# Editing a nanobody against a hemerythrin-like protein

The target was a hemerythrin-like domain-containing protein from Pseudomonadota, possibly a single domain of it.

Target sequence: MAYFTWSEELRVGNSFIDSDHQKLISLVNRLHDAMAQGHGKDILGKIFDELIRYTREHFTREEEHMQKIRYADFAAHKQEHDKLIKDVVDLQSKFNAGNGMLSVQVSGFLRNWLVNHIMKTDTKLASALQAA

Starting nanobody: QVQLVESGGGLVQAGGSLRLSCAASGSISIINSMGWYRQAPGKERELVAAINTGDGNTYYADSVKGRFTISRDNAKNTVYLQMNSLKPEDTAVYYCAALDLARNENYWGQGTQVTVSS

Predicted starting complex, target first:
């Protein structure tokens, strides 16, 4: 069983959002599995880089759509995005500074953040996009 | 203010087993991960195994995967490293480490010698 399993409870009902979330979940699983398989810092770092890049791309897609429909909660939703990016970049900096024990912190942080963000914040966005 | 005390090192024949212990004391609540590093003479210190003190996620270096197991006794704030099928290349000083994530700093034990004879 994967570390972070996609479930229909996570579906928000928007095709690009649901697709991006499944890809993000797969990247979290890749990081966790590489850690469990004992891969070194270079491989873990490459997966971490890809995860951050894809997260930024996903957030950009959401924010562009929010602007198109003049989404009322755009500022609050973007604040959640900006905070995660800051937190993940901070974790990446600590990891790159050579603290290998940080690896066991990252996957749990990302899983918890994604579940909370999807269930609370992206659900509202998906509803707004549907009504537009 | 975290203090780490290792025990359990020693001399063992190849193929044998040892169990290392590391007891943490002091400001325990700041510790987010615990783990084991090792350093052989003339080599850089390398992370061998780590455990997240909250959710129990683990990491093992490729060189020890399947042979070593890290575990934690939450009640005693102690981590263990069960080392099975030991090889001469496992010979090193093993250091317990504890991560303070907020400060991105490790606390270190004094180290315990593990020697695996052929």
């Amino acid at each position: 069983m994967a570390y972070f399993t996609w479930s229909e409870e996570l579906r928000v009902g928007n095709s690009f959002i649901d697709s991006d979330h499944q890809k993000l979940i797969s990247l979290v699983n890749r990081l966790h599995d590489a850690m469990a398989q004992g891969h070194g810092k270079d491989i873990l770092g490459k997966i971490f880089d890809e995860l951050i890049r894809y997260t930024r791309e996903h957030f950009t897609r959401e924010e562009e759509h929010m602007q198109k429909i003049r989404y009322a909660d755009f500022a609050a939703h973007k604040q959640e995005h900006d905070k995660l990016i800051k937190d993940v970049v901070d974790l990446q900096s600590k990891f790159n500074a050579g603290n290998g024990m940080l690896s066991v912190q990252v996957s749990g942080f990302l899983r918890n953040w994604l579940v909370n963000h999807i269930m609370k914040t992206d659900t509202k966005l998906a509803s707004a996009l549907q009504a537009a | 203010q975290v203090q780490l005390v290792e025990s359990g090192g020693g001399l063992v024949q190849a193929g044998g087993s040892l169990r290392l212990s590391c007891a943490a004391s002091g400001s325990i609540s700041i510790i987010n991960s615990m783990g084991w590093y090792r350093q052989a003479p003339g080599k850089e210190r390398e992370l061998v195994a780590a455990i997240n003190t909250g959710d129990g996620n683990t990491y093992y270096a490729d060189s020890v995967k399947g042979r070593f197991t890290i575990s934690r006794d939450n009640a005693k704030n102690t981590v263990y490293l069960q080392m099975n099928s030991l090889k001469p290349e496992d010979t090193a000083v093993y250091y317990c480490a504890a991560l303070d994530l907020a400060r991105n700093e490790n606390y270190w034990g004094q180290g315990t010698q593990v020697t695996v004879s052929s």

The site was mostly helical. Both chains are numbered sequentially, without an antibody numbering scheme. Initially, the binder's framework and its three binding loops (CDR1, CDR2 and CDR3) gathered around the target's M101, L102 and V104, with hydrogen bonds to polar neighbours such as N99 and Q105.

All structures and outcomes here were computed, so statements about binding reflect predicted interface quality, untested by experiment. Each step edited the current lead, the best design up to then, and was compared with it.

## Step 1: D to F at position 55, N to Q at position 104

Predicted binding was weaker, and the starting design stayed. The binder's D55, in CDR2, had only grazed the target's Y3 and G108. Its N104, in CDR3, had rested against the target's K94 and hydrogen-bonded to N99. The variant could not be placed reliably, leaving the cause open.

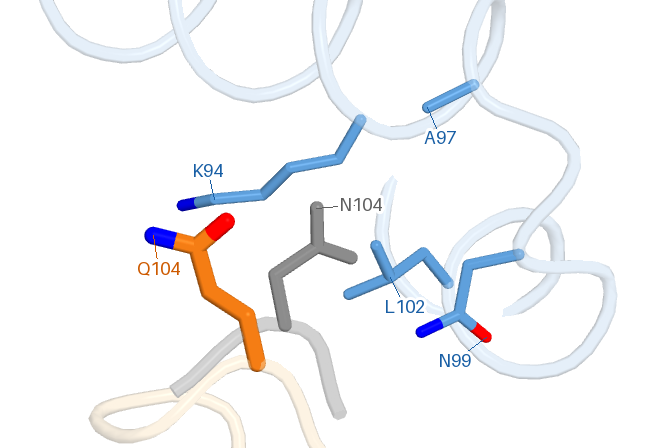
N to Q at position 104 near the target's K94 and N99, with the old side chain gray, the new one orange and target residues blue. Throughout, dashed lines are the polar contacts of just the one model drawn; the discussion ignores those that don't recur across predictions.

## Step 2: N to F at position 57, T to S at position 58

This CDR2 pair was predicted to boost binding and became the current lead. The binder's N57 had hydrogen-bonded to the target's S107, whereas F57 lay against the target's H32, M35, A36 and V104. Position 58 only brushed that valine, before and after.

Elsewhere, the binder's N32 drew against the target's Q105, and its N104 lost the bond to the target's N99. An aromatic ring covering a largely nonpolar patch plausibly explained the gain, though neither edit was tested alone.

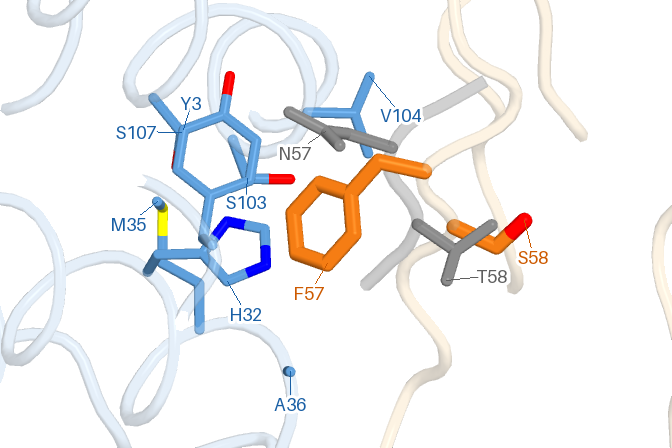
The edits at positions 57 and 58 beside the target's H32, M35, A36 and V104.

## Step 3: N to I at position 104

Predicted binding was about the same, so the edit was not kept. Asparagine had touched the target's K94, and isoleucine added L91 and L102. However, the binder's S33 lost its hydrogen bond to the backbone of the target's M101, and the binder's L101 left the target's L102. Gains and losses may have cancelled.

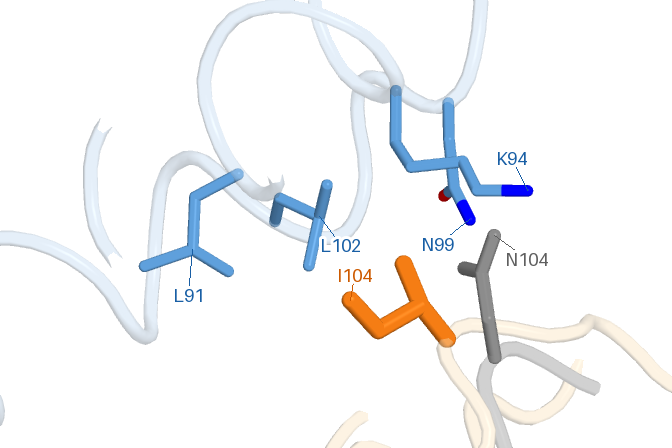
N to I at position 104 near the target's L91, K94 and L102.

## Step 4: N to M at position 32, G to R at position 35, L to F at position 99

The variant underperformed badly in silico and was dropped, with no dependable pose to inspect. In the current lead, N32 bonded through its backbone to the target's Q105, G35 skimmed the target's M101, and L99 sat against that methionine and L102. Arginine may not have fitted where glycine had been, but the edits could not be separated.

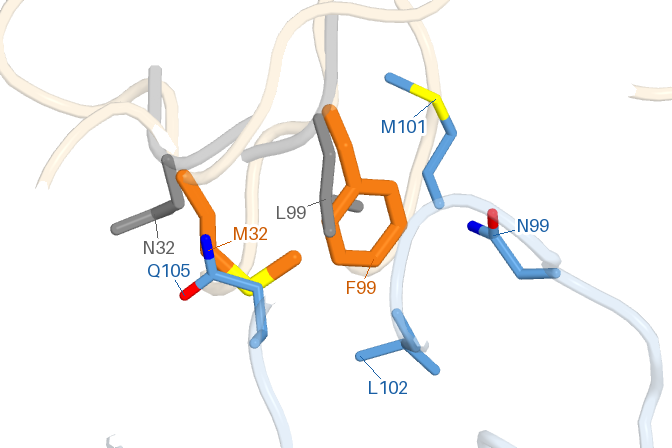
The edits at positions 32 and 99, overlaid on the earlier pose near the target's M101, L102 and Q105.

## Step 5: F to Y at position 57, S to H at position 58, L to H at position 101

The predicted effect was strongly negative, and the current lead stood. Its F57 covered the patch around the target's A36, S58 was peripheral, and L101 touched the target's L102 and Q105. Polar histidine might have suited leucine's surroundings poorly, but no trustworthy complex emerged to confirm this.

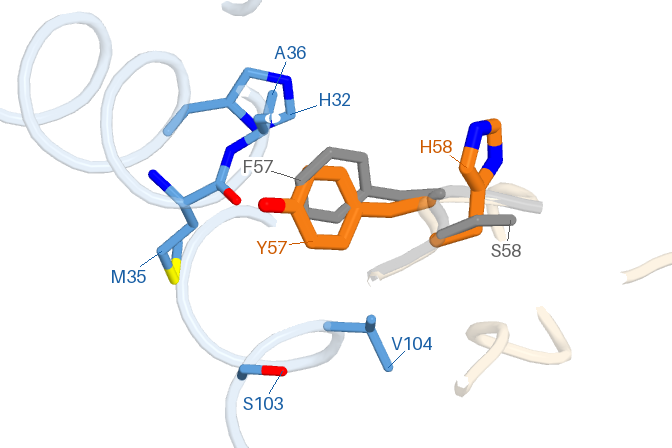
The edits at positions 57 and 58, overlaid on the earlier pose by the target's H32, A36 and V104.

## Step 6: N to R at position 32, S to I at position 33, L to M at position 99

This trio was predicted to bind worse and was discarded. In CDR1, R32 lost the backbone hydrogen bond to the target's Q105. I33 traded serine's bonds to the target's M101 and Q105 for nonpolar contact with both, plus L102 and V104. The binder's M99 kept the target's L102 but swapped M101 for N99. The added contact apparently did not repay the lost hydrogen bonds.

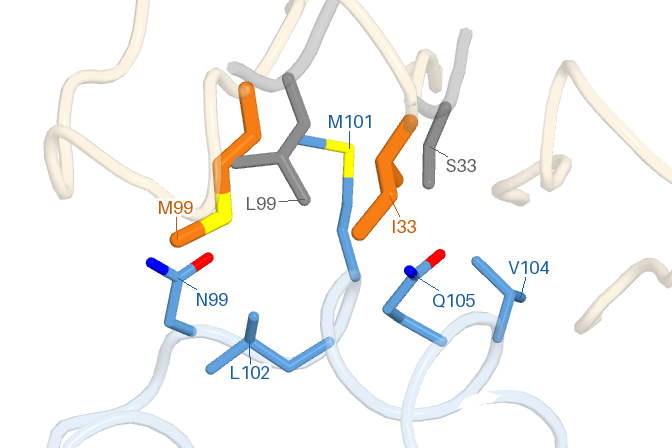
The edits at positions 33 and 99 among the target's N99, M101, L102 and Q105.

## Step 7: F to S at position 57, L to F at position 99, N to L at position 106

Predicted binding was far weaker, with no credible pose, and nothing was kept. Serine removed the ring that had covered the target's H32 and A36. Leucine could not reproduce the side-chain hydrogen bonding of N106, a partner of the target's N99. Either loss, or the ring replacing leucine beside the target's M101, could have mattered.

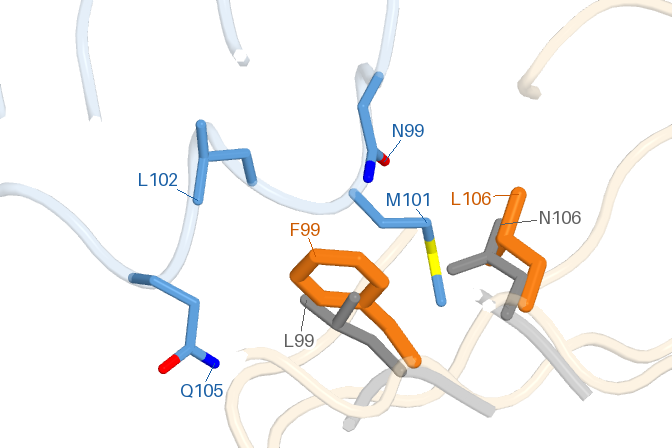
The edits at positions 99 and 106 near the target's N99, M101 and L102.

## Step 8: S to D at position 33, S to V at position 58, L to P at position 101

These edits were predicted to diminish binding sharply and were rejected. Aspartate put a charge where serine had bonded to the target's M101 backbone and Q105. Proline, replacing the leucine beside the target's L102, may have distorted CDR3, while position 58 had little contact to lose. The pose was too uncertain to check these ideas.

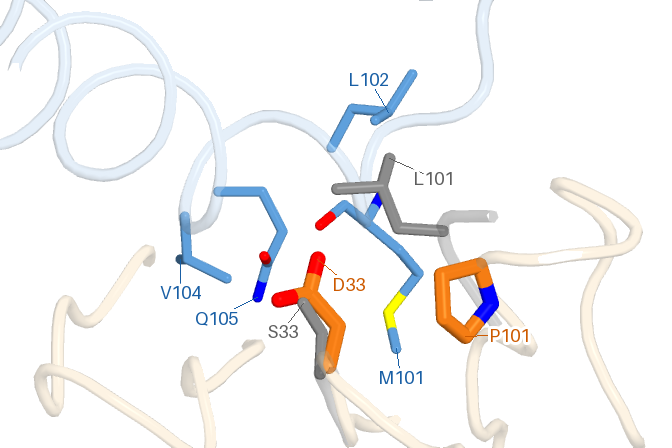
The edits at positions 33 and 101, overlaid on the earlier pose by the target's M101, L102 and Q105.

## Step 9: N to S at position 32, L to A at position 99

The pair underperformed in silico and was set aside. S32 preserved asparagine's contacts with the target's Q105, but A99 kept only the target's M101 and lost L102. The binder's S33 also lost its bond to Q105. New contacts from the binder's Y59 and A97 evidently fell short, hinting that position 99 needed more bulk.

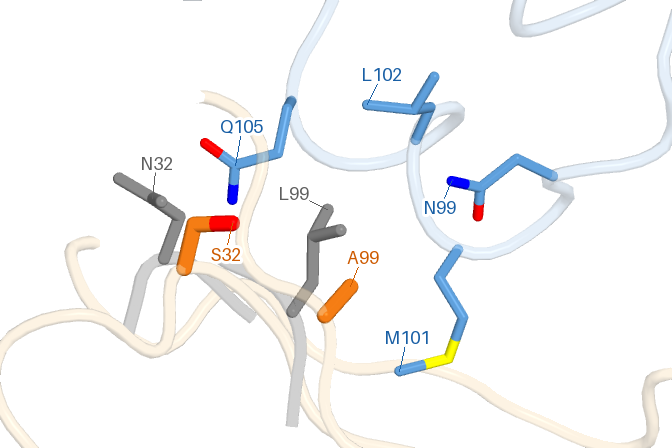
The edits at positions 32 and 99 near the target's M101, L102 and Q105.

## Step 10: N to H at position 32, G to L at position 35, N to S at position 52

The variant was predicted to bind much worse and was not retained. The binder's N52, in CDR2, had touched the target's V104 and hydrogen-bonded to its backbone, a reach serine might lack. Leucine added bulk near the target's M101, and histidine altered a partner of Q105. Without a reliable model, the cause stayed unresolved.

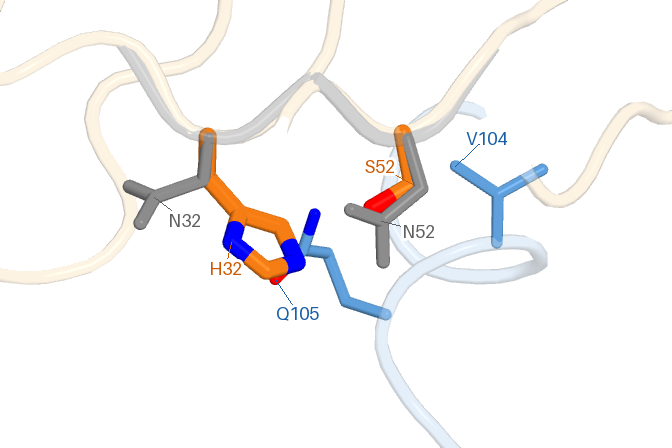
The edits at positions 32 and 52, overlaid on the earlier pose beside the target's V104 and Q105.

## Step 11: L to Y at position 99

The predicted effect was positive, and this variant became the current lead. Tyrosine kept leucine's contacts with the target's M101 and L102 and added N99 and Q105, although the binder's L101 lost touch with L102 and Q105.

This lone edit earned the credit. A broad ring with a polar tip probably suited a spot where nonpolar side chains met amides. Phenylalanine had appeared here only alongside other edits, so the hydroxyl's value remained unknown.

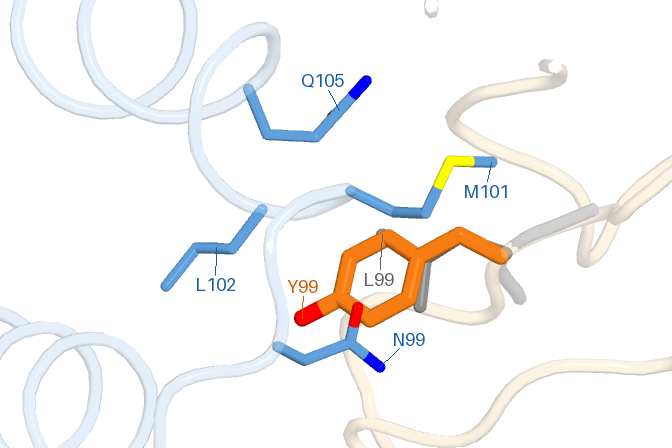
L to Y at position 99 against the target's N99, M101, L102 and Q105.

## Step 12: F to Y at position 57, A to V at position 97, L to F at position 101

The trio outperformed the current lead in silico and replaced it. The binder's L101 had offered only a backbone hydrogen bond to the target's K94. F101 instead nestled among the target's L91, K94, L102, Q105 and F109, a largely hydrophobic surface suited to a ring.

V97 firmed up alanine's faint contact with the target's M101, which the binder's A50 now also touched. Y57 kept the target's H32 and V104 but lost A36. F101 looked the likeliest contributor, though it was not isolated. Y57 had also appeared in step 5, showing why one combination cannot condemn an edit.

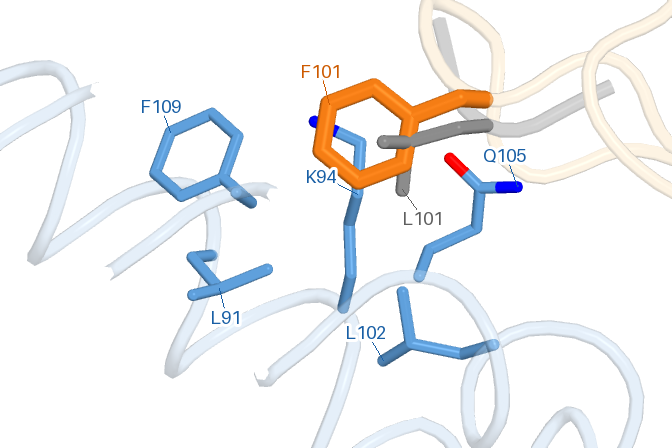
L to F at position 101 among the target's L91, K94, L102, Q105 and F109.

## Step 13: N to D at position 32, S to Q at position 58, Y to K at position 99

Predicted binding was much weaker, so the current lead remained. Lysine replaced the ring spanning the target's M101 and L102 with a flexible, charged chain, plausibly a poor match. Aspartate added another charge near the target's Q105, while position 58 had been marginal. No convincing pose was available to assign blame.

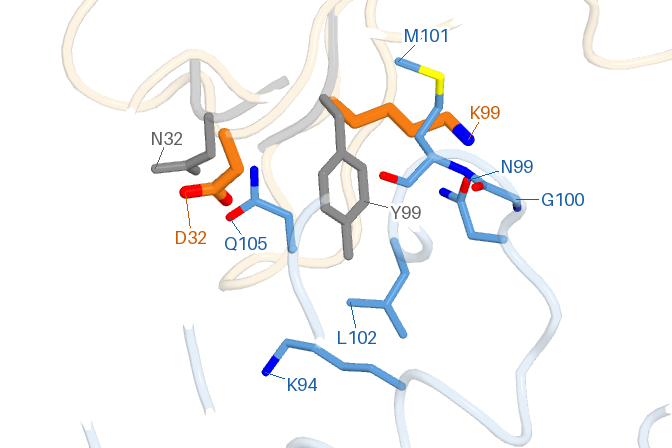
The edits at positions 32 and 99, overlaid on the earlier pose near the target's M101, L102 and Q105.

## Step 14: A to G at position 102

This edit was predicted to diminish binding greatly and was dropped. The binder's A102 had scarcely reached the target's K94, and the variant had no reliable placement, so contacts did not explain the result. Glycine may have loosened CDR3 right beside F101.

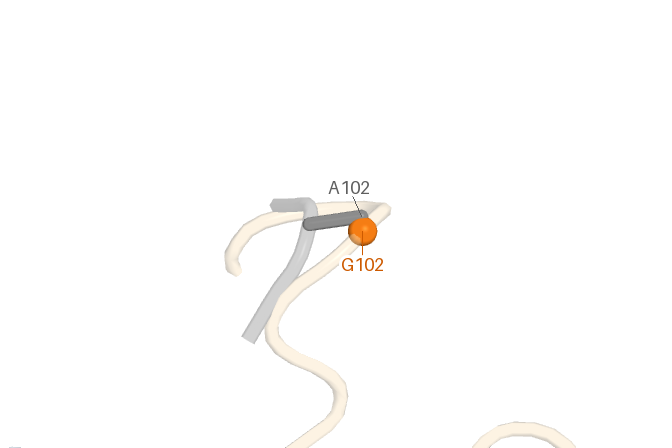
A to G at position 102, overlaid on the earlier pose, with no target residue near enough to draw.

## Step 15: N to W at position 52

The predicted effect was severely negative, and asparagine stayed. It had bonded to the backbone of the target's V104, whereas tryptophan met the target's R70 and A72 in a different pose. The large ring probably could neither fit the original site nor preserve that bond.

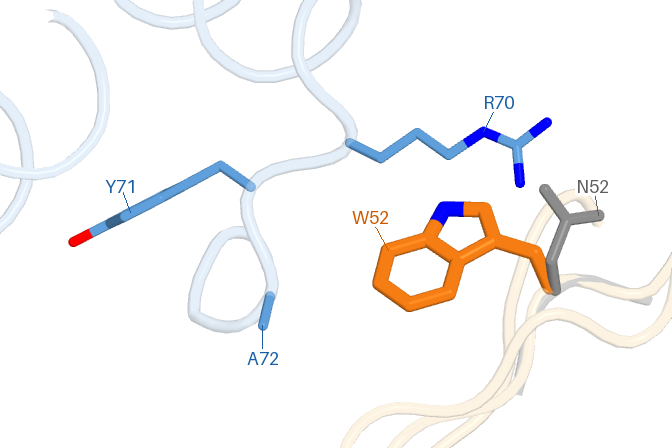
N to W at position 52 by the target's R70, Y71 and A72, with the old binder overlaid on the new pose.

## Step 16: F to Y at position 101, N to Q at position 104, N to G at position 106

The variant was predicted to bind far worse and was discarded. Tyrosine brought a hydroxyl to the ring lying against the target's L91 and F109, glutamine lengthened a neighbour of the target's K94, and glycine removed the side chain bonded to the target's N99. With no dependable structure, each remained a suspect.

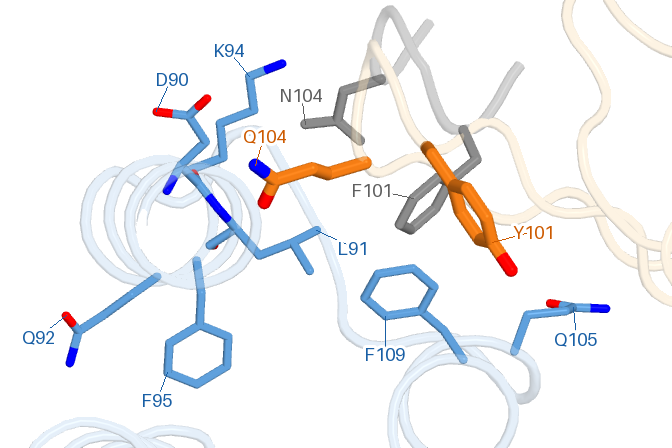
The edits at positions 101 and 104 near the target's L91, K94, F95 and F109.

## Step 17: N to W at position 52, S to W at position 58

The pair underperformed heavily in silico, yielded no credible complex and was rejected. Both original residues had lain by the target's V104, N52 closely and S58 loosely. W52 alone had already been costly in prediction, and a second tryptophan did not rescue it.

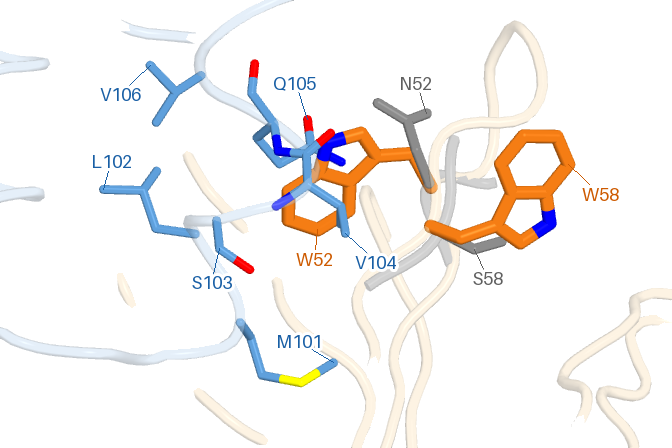
The edits at positions 52 and 58, overlaid on the earlier pose near the target's S103, V104 and Q105.

## Step 18: Y to F at position 57, Y to E at position 59

Predicted binding was far weaker, and the current lead held. Y57 had touched the target's H32 and V104, while Y59 merely grazed the target's S103 and V104. Since F57 had served in earlier leads, glutamate was the likelier problem, but the old contacts explained little and the new pose was unreliable.

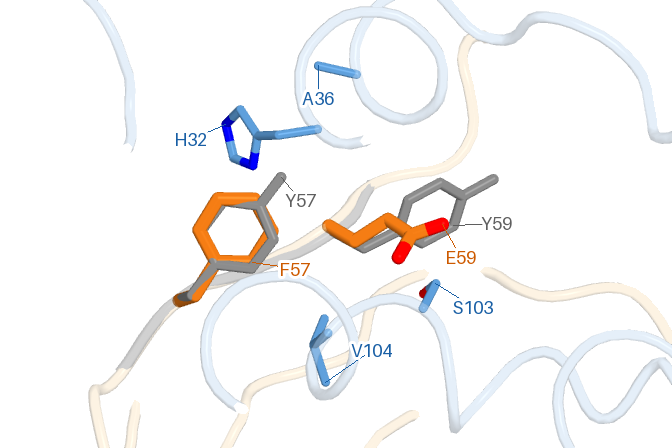
The edits at positions 57 and 59, overlaid on the earlier pose by the target's H32, S103 and V104.

## The overall best design

The design from step 12 finished best, carrying Y57, S58, V97, Y99 and F101. It was predicted to bind far better than the start, with moderate confidence in the modelled interface.

Final sequence: QVQLVESGGGLVQAGGSLRLSCAASGSISIINSMGWYRQAPGKERELVAAINTGDGYSYYADSVKGRFTISRDNAKNTVYLQMNSLKPEDTAVYYCVAYDFARNENYWGQGTQVTVSS

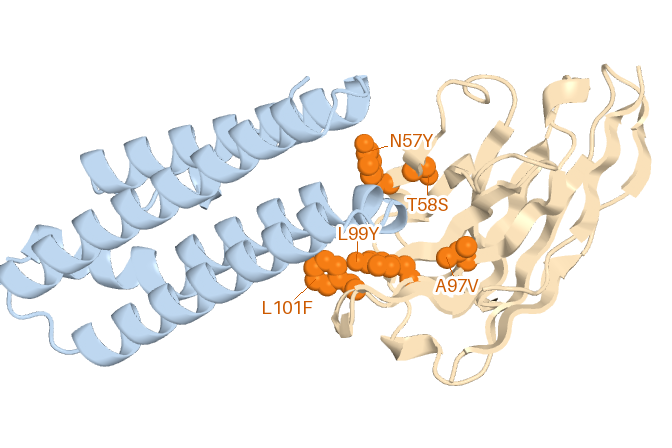
The final complex, with the target pale blue, the binder pale orange and side chains differing from the start as orange spheres.

## What this target wants from a binder

The predictions favored aromatic side chains at three binder positions: tyrosine at 99 across the target's N99, M101, L102 and Q105; phenylalanine at 101 against the target's L91, K94 and F109; and tyrosine or phenylalanine at 57 by the target's H32 and V104. Only the tyrosine at 99 was tested alone. The binder's Y37, A50 and V97 supplied nonpolar contact around the target's M101.

They also favored keeping compact hydrogen-bonding residues: the binder's N32 (through its backbone) and S33 for the target's Q105, N52 for the target's V104 backbone, and N106 for the target's N99.

The clearest things to avoid were tryptophan at binder position 52 and glycine at 102. Combinations that added charges, enlarged the binder's G35 or shrank position 57 or 99 also fared poorly in prediction, though those warnings were less certain.